Biochemist: Which surface of the target does this nanobody cover? The target is a photosystem II assembly factor Ycf48/Hcf136-like domain-containing protein from Anaerolineae, possibly just one domain of it.

The target sequence: MLSLAISPHFAGDGILLAGTEANGLFRSDDRGRTWTRLGQEVIAGAVNSILLSPQFPTSADVLAMTGDELFVSRDGGQTWSQWATELNLAEGLAAVAAPQGLAPGAPLLVGLLDGRVLYS

The starting nanobody: QVQLQESGGGSVQPGGSLTLSCAASGYTSGIKLYGWFRQAPGKENEGVAAIMRNTGYTTYADSVKGRFTISRDNAKDTVYLRMNSLKPEDTAIYYCASWGADRDTGLPVVYWGQGTQVTVSS

Co-folded model of the target and the binder:
């Protein structure tokens, strides 16, 4: 397991997302008792970072970072699309931040493995 | 492959304080998150607080905000719950939990402690 994100309301809703080294992304709604794989058709392998909307689960936006791709879900991880495709991410991703949340059009800060920081 | 042992429970009067500890052993390098949960007699298990092991990010149930503080000491693989201004409604068995990687599969797993009793009564 490479990454873990908790709901801002985890004490009440028990929601966790986990990124694995080789098996993509998982979600639990029961405090980690059971897990469902998410985005299997598009997100495979390592998931190194997960961001949840600050208003999650009311705003159901999720960002997942792989080695060289960024994915966004607008429905709590049920469906996914690529984000920041205008950026050249081929050097590989080290970090991502979303200082204004994950709403459509929100800026992302993207750190590459070569040390550059890009804006989306 | 993680074992969790709670301690520090006991009886206090309303307004009193207690600090619970939870020591983790075994495959502790895989732990990403610690949490405290509680179960009062006749009630469902409820979340109390959680802390991300690496970042120290915390979340609390509304019923304990401002009174309870979760913390951890990563060098000791120990998580704490400092409980102030205790109320009779806080009476419960308190459970420690950890979320991390299974040593063999790398998939997400949760482990639970055995629980420690906290009683708040006049």
């Amino acid at each position: 397991m490479l990454s873990l994100a908790i709901s801002p309301h985890f004490a009440g809703d028990g929601i966790l997302l986990a990124g694995t080294e080789a098996n993509g992304l998982f979600r639990s709604d029961d405090r980690g008792r059971t897990w469902t794989r998410l985005g299997q058709e598009v997100i495979a392998g390592a998931v190194n970072s997960i961001l949840l909307s600050p208003q999650f689960p009311t705003s159901a936006d999720v960002l997942a970072m792989t080695g060289d791709e960024l994915f966004v879900s607008r429905d709590g991880g049920q469906t996914w699309s690529q984000w920041a495709t205008e950026l050249n991410l081929a050097e590989g991703l080290a970090a991502v931040a979303a200082p204004q949340g994950l709403a459509p059009g929100a800026p992302l800060l993207v750190g590459l493995l070569d040390g550059r920081v890009l804006y989306s | 492959q993680v074992q969790l042992q709670e301690s520090g429970g006991g009886s206090v009067q309303p307004g009193g304080s207690l600090t619970l500890s939870c020591a983790a052993s075994g495959y502790t390098s895989g732990i990403k998150l610690y949490g405290w949960f509680r179960q009062a007699p006749g009630k469902e298990n409820e979340g109390v607080a959680a802390i991300m092991r690496n970042t120290g990010y915390t979340t609390y149930a509304d019923s304990v905000k401002g009174r309870f503080t979760i913390s951890r000491d990563n060098a000791k693989d120990t998580v704490y719950l400092r409980m102030n201004s205790l109320k009779p409604e806080d009476t419960a068995i308190y459970y420690c939990a950890s979320w991390g990687a299974d040593r063999d599969t790398g998939l997400p797993v949760v482990y639970w402690g055995q629980g420690t009793q906290v009683t708040v009564s006049s």

Structural biologist: It covers a largely hydrophobic patch near the target's N-terminus: L4, I6, L16, A18 and F26 on strands, F10 and A11 in a helix, and loop residues including M1, R31 and W35. The binder's L33, F37, A50, T59 and W99 surround the target's F10, while CDR3 reaches across to F26 and W35. Numbering is sequential along each chain, with no antibody scheme. All structures and changes in binding here are predictions, not measurements.

Biochemist: The first step mutates the binder with Y57->Q/P108->E. What happens?

Structural biologist: The variant is predicted to bind much more weakly, with no reliable pose. In the starting design, Y57 in CDR2 rests on the target's I6, and P108 in CDR3 on its A18 and W35. Both mutations put polar groups against nonpolar partners, and burying glutamate's charge could be especially costly.

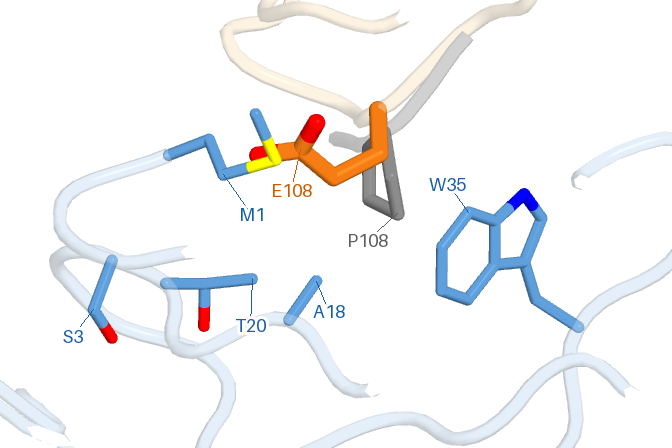
P108->E laid onto the earlier pose near the target's A18, T20 and W35, with the old side chain gray, the new one orange and target residues blue. These views use one predicted model apiece and draw its polar contacts as dashes; some don't hold up in repeat predictions, and the text doesn't count them.

Biochemist: What about L33->F/Y57->V?

Structural biologist: Predicted binding is about the same, though the pose differs. L33 in CDR1 lies against the target's L4, I6 and F10, whereas F33 meets L2 instead. The smaller V57 loses I6 and finds no steady partner. This looks like an alternative fit with no advantage, so the starting design remains the incumbent, our best so far.

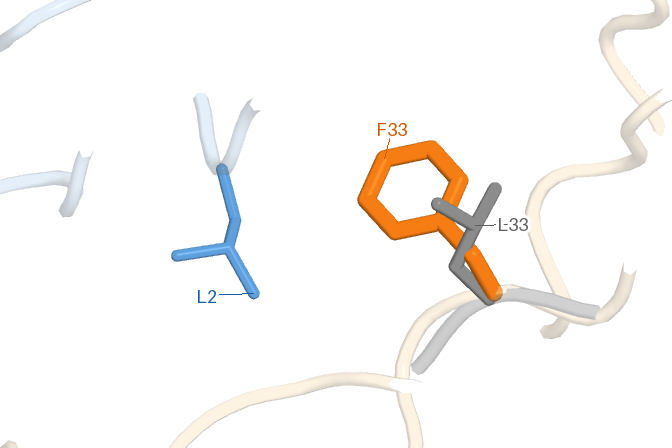
L33->F beside the target's L2, with the old binder laid onto the new pose.

Biochemist: And G100->R/L107->F, both in CDR3?

Structural biologist: That pair is predicted to bind more weakly. G100 only grazes the target's M1, and arginine makes no lasting contact. L107 touches the target's N23 and F26, but phenylalanine keeps only F26. A flat ring may fit less well than branched leucine, though the arginine could also be responsible.

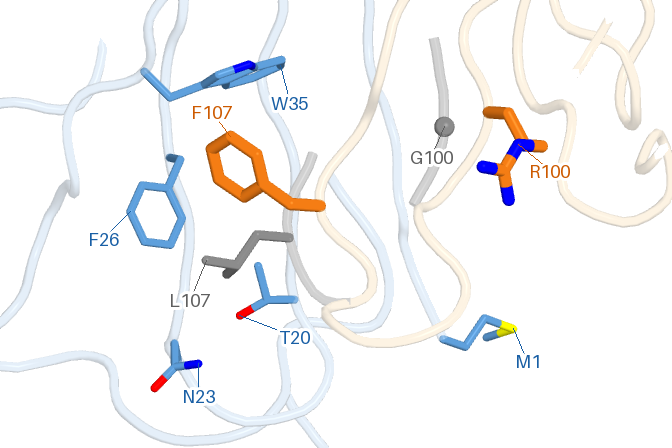
L107->F/G100->R with the target's M1, N23 and F26.

Biochemist: How does A101->G/P108->Y fare?

Structural biologist: It is predicted to bind far more weakly, and its placement is uncertain. Glycine removes the methyl group with which A101 can meet the target's M1. Tyrosine puts a large ring where compact proline fits against the target's A18 and W35. Both changes could also loosen CDR3, since proline restrains a backbone and glycine frees it.

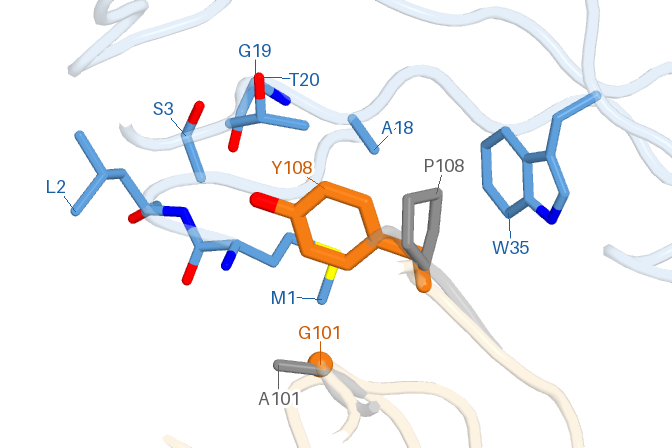
P108->Y/A101->G laid onto the earlier pose near the target's M1, A18 and W35.

Biochemist: Next comes G100->I/L107->S.

Structural biologist: Much weaker binding is predicted, without a trustworthy pose. Serine is small and polar, so it probably cannot replace leucine against the target's F26. Isoleucine also adds a branched side chain where glycine just brushes the target's M1, and the two effects cannot be separated.

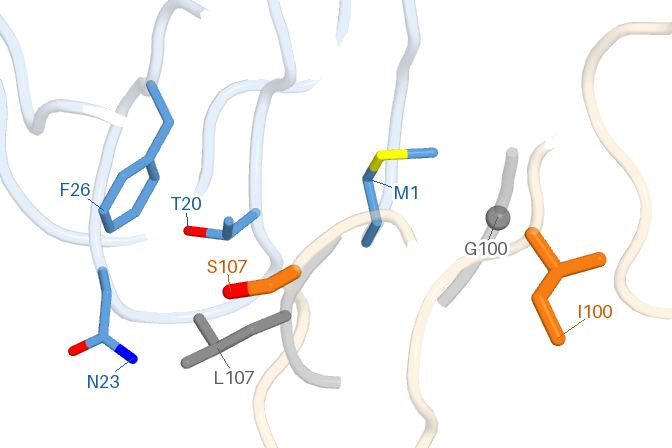
L107->S/G100->I with the target's M1, N23 and F26.

Biochemist: What does W99->M/P108->F do?

Structural biologist: This variant is expected to bind much more weakly, and no dependable pose emerges. W99 in CDR3 sits against the target's F10, L16 and R31 and hydrogen-bonds to the R31 backbone. Methionine has neither the broad ring nor its NH donor. Phenylalanine at 108 is hydrophobic, but may be too bulky for proline's place by the target's A18 and W35.

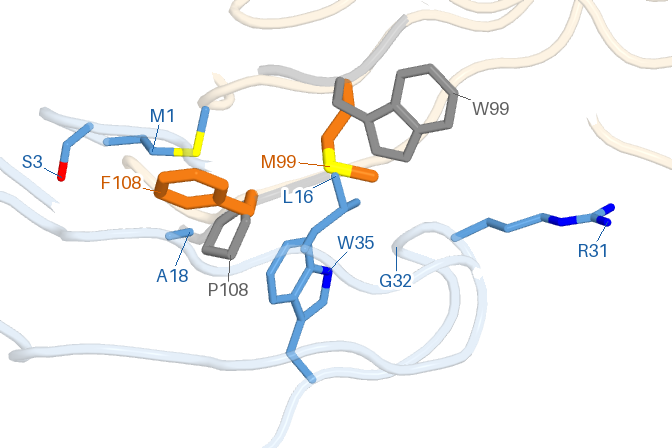
W99->M/P108->F laid onto the earlier pose near the target's L16, A18, R31 and W35.

Biochemist: And T59->L/V110->L?

Structural biologist: The prediction is that it binds more weakly. T59 in CDR2 hydrogen-bonds to the backbone of the target's P8 and touches F10. Leucine, lacking a hydroxyl, gives up both and meets I6, while the binder's L33 and A50 also lose F10. In CDR3, L110 settles against the target's G32 and R33, which valine only skims. That gain apparently cannot offset the losses around F10.

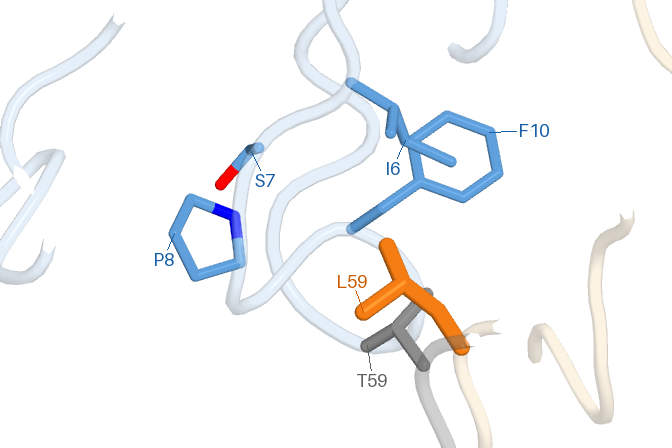
T59->L with the target's I6, P8 and F10.

Biochemist: Then G100->H/D102->E?

Structural biologist: This one is predicted to bind more tightly and becomes the incumbent. G100's faint contact with the target's M1 disappears, and neither H100 nor either acid at 102 touches the target steadily. The contacts therefore do not explain the gain. An effect on CDR3's shape is possible, but neither mutation can be credited alone.

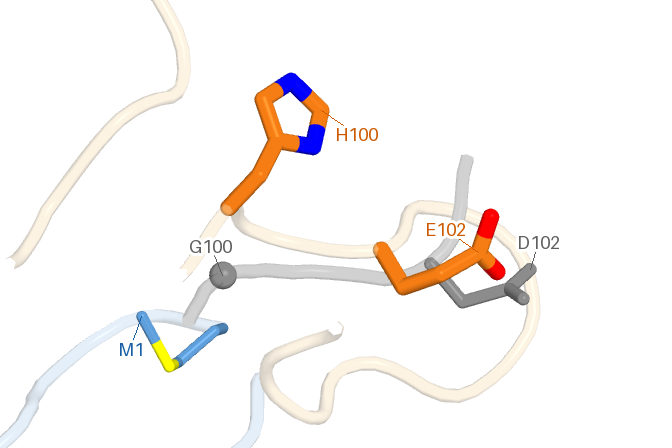
G100->H/D102->E with the target's M1.

Biochemist: On that background, what about K32->Y/L107->Y?

Structural biologist: It is predicted to bind far more weakly than the incumbent, with no convincing pose. In the incumbent, K32 in CDR1 touches the target's M1, and L107 lies against its F26 and W35. Tyrosine at 107 may crowd those rings or bury its hydroxyl without a partner, and a rigid ring at 32 may fit poorly too.

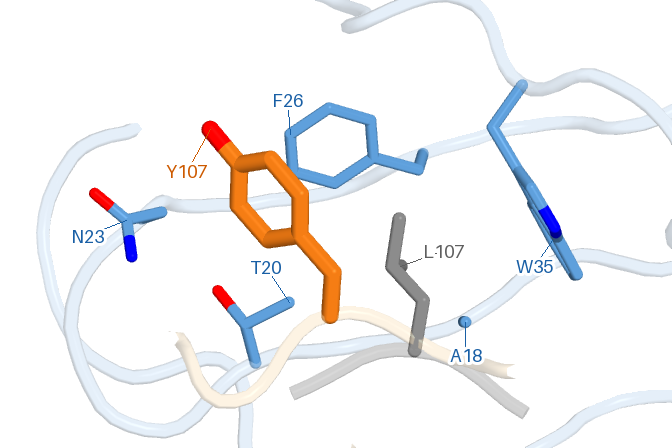
L107->Y with the target's N23, F26 and W35.

Biochemist: How about K32->Q/T55->D?

Structural biologist: The pair is predicted to bind more tightly, so it is carried forward with H100 and E102. Q32 keeps lysine's contact with the target's M1, adds L2, and hydrogen-bonds to the L2 backbone. A neutral amide suits an exposed peptide group among nonpolar side chains. Position 55 in CDR2 has no steady contact before or after. Elsewhere, the binder's L107 regains the target's N23, while its M52 loses I6. Glutamine is the plausible contributor, but it is not tested alone.

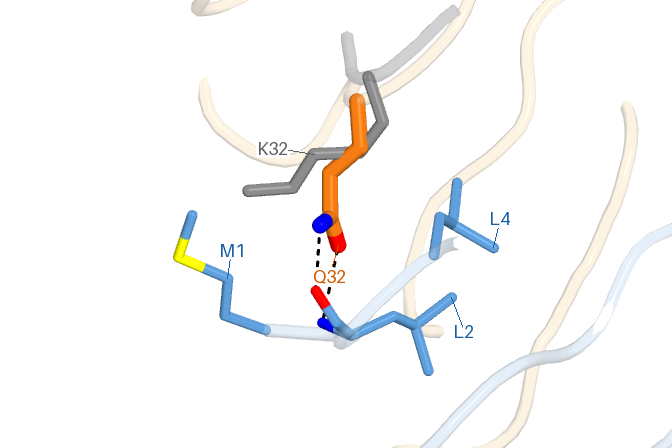
K32->Q with the target's M1, L2 and L4.

Biochemist: What follows from G106->N/L107->A?

Structural biologist: Predicted binding is much weaker. G106 in CDR3 only brushes the target's L2 and T20, while N106 hydrogen-bonds to the M1 backbone. However, A107 loses leucine's contacts with the target's N23 and F26. The binder's Q32 and framework residues N45 and G47 also lose hydrogen bonds, to L2, R31 and A11 respectively. Its L33 and M52 pick up L4 and I6, but these local gains seem not to compensate.

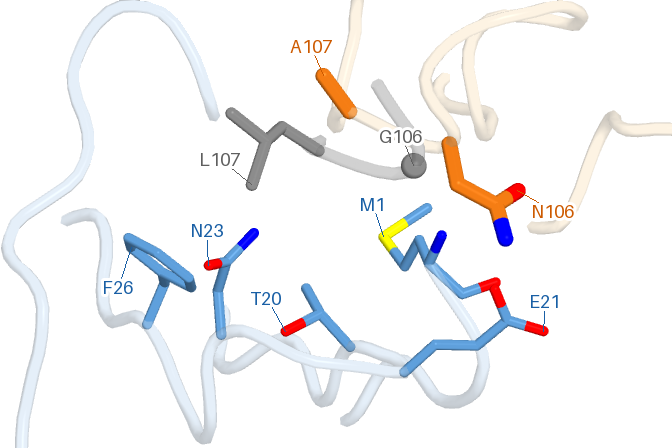
L107->A/G106->N with the target's M1, T20, N23 and F26.

Biochemist: And Y57->I/P108->S?

Structural biologist: That variant is predicted to bind much more weakly, and its pose is unreliable. In the incumbent, P108 nestles against the target's L2, A18 and W35. Serine is small enough, but polar and less constrained, which suggests that size alone is insufficient. Isoleucine at 57 may also reach the target's I6 less well than tyrosine.

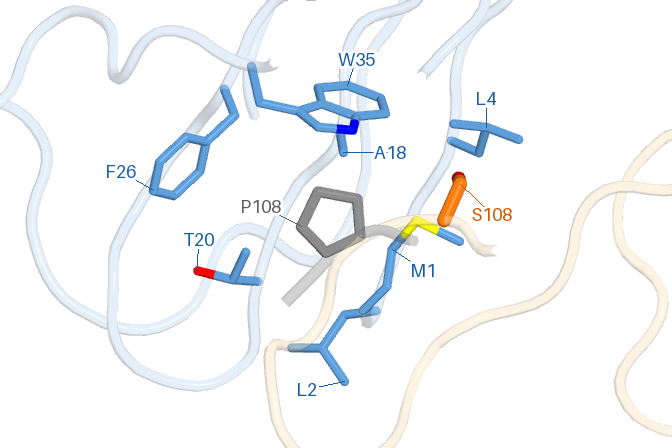
P108->S with the target's L2, A18 and W35.

Biochemist: What is the outcome for T59->E/G106->M?

Structural biologist: Far weaker binding is expected, with no settled pose. A charged glutamate cannot donate a hydrogen bond to the target's P8 backbone as threonine can, and it is a poor neighbour for F10. Methionine also adds bulk where glycine passes close to the target's L2 and T20.

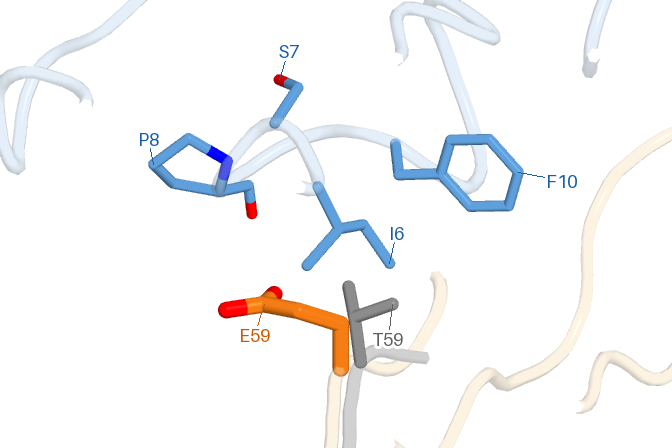
T59->E with the target's I6, P8 and F10.

Biochemist: And with T59->K/A101->P?

Structural biologist: It too is predicted to bind much more weakly, and cannot be placed reliably. Lysine can donate hydrogen bonds, but is probably too long and charged for threonine's spot by the target's P8 and F10. Proline could also distort CDR3 where A101 meets the target's M1 and L2.

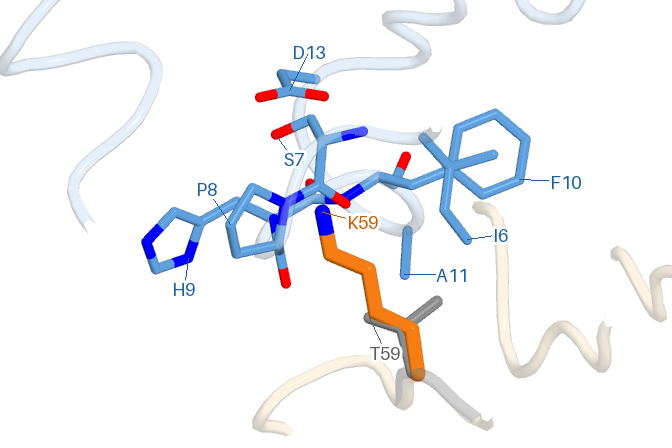
T59->K laid onto the earlier pose near the target's P8, F10 and A11.

Biochemist: What about N54->E/Y57->F, both in CDR2?

Structural biologist: The variant is predicted to bind far more weakly. Position 54 has no steady target contact either way, and F57 keeps the target's I6 while adding P8. Farther off, the binder's Q32 and L33 gain L4, and M52 gains I6. But Q32 loses M1, F37 loses F10, and G47 loses its backbone hydrogen bond to A11. The binder seems to shift, though the local contacts do not show whether the added charge or the missing hydroxyl is responsible.

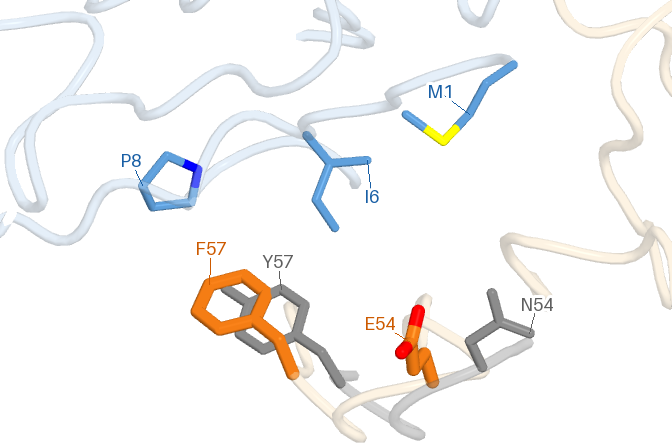
Y57->F/N54->E with the target's M1, I6 and P8.

Biochemist: Which design comes out best overall?

Structural biologist: The one carrying K32->Q/T55->D/G100->H/D102->E. It is predicted to bind more tightly than the start, and its modelled interface is confident.

Its sequence: QVQLQESGGGSVQPGGSLTLSCAASGYTSGIQLYGWFRQAPGKENEGVAAIMRNDGYTTYADSVKGRFTISRDNAKDTVYLRMNSLKPEDTAIYYCASWHAERDTGLPVVYWGQGTQVTVSS

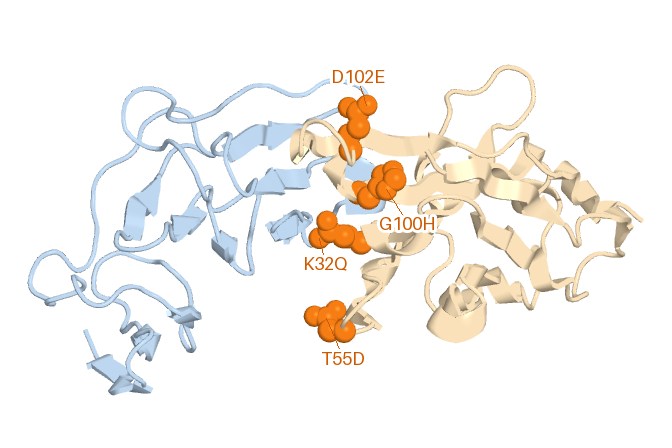
The final complex, with the target pale blue, the binder pale orange and side chains that differ from the start as orange spheres.

Biochemist: So what does this target want from a binder?

Structural biologist: The predictions favor keeping the target's F10 surrounded by the binder's F37, A50, T59 and W99, with L33 and Y57 on I6. Position 59 appears to need a small hydroxyl-bearing side chain for the P8 backbone, and 99 a large ring that can hydrogen-bond to the R31 backbone. The framework's N45 and G47 add hydrogen bonds to R31 and A11.

In CDR3, they favor small A101 by the target's M1 and L2, aliphatic L107 against F26, and compact, rigid P108 against A18 and W35. A neutral amide at 32 suits the target's L2 backbone. The binder's D55, H100 and E102 accompany the predicted gains without steady contacts of their own.

They disfavor charge or added bulk at 59, rings or much smaller residues at 107, and every replacement tried at 108, along with new contacts that cost existing hydrogen bonds. Because all mutations come in pairs, each of these preferences remains an inference.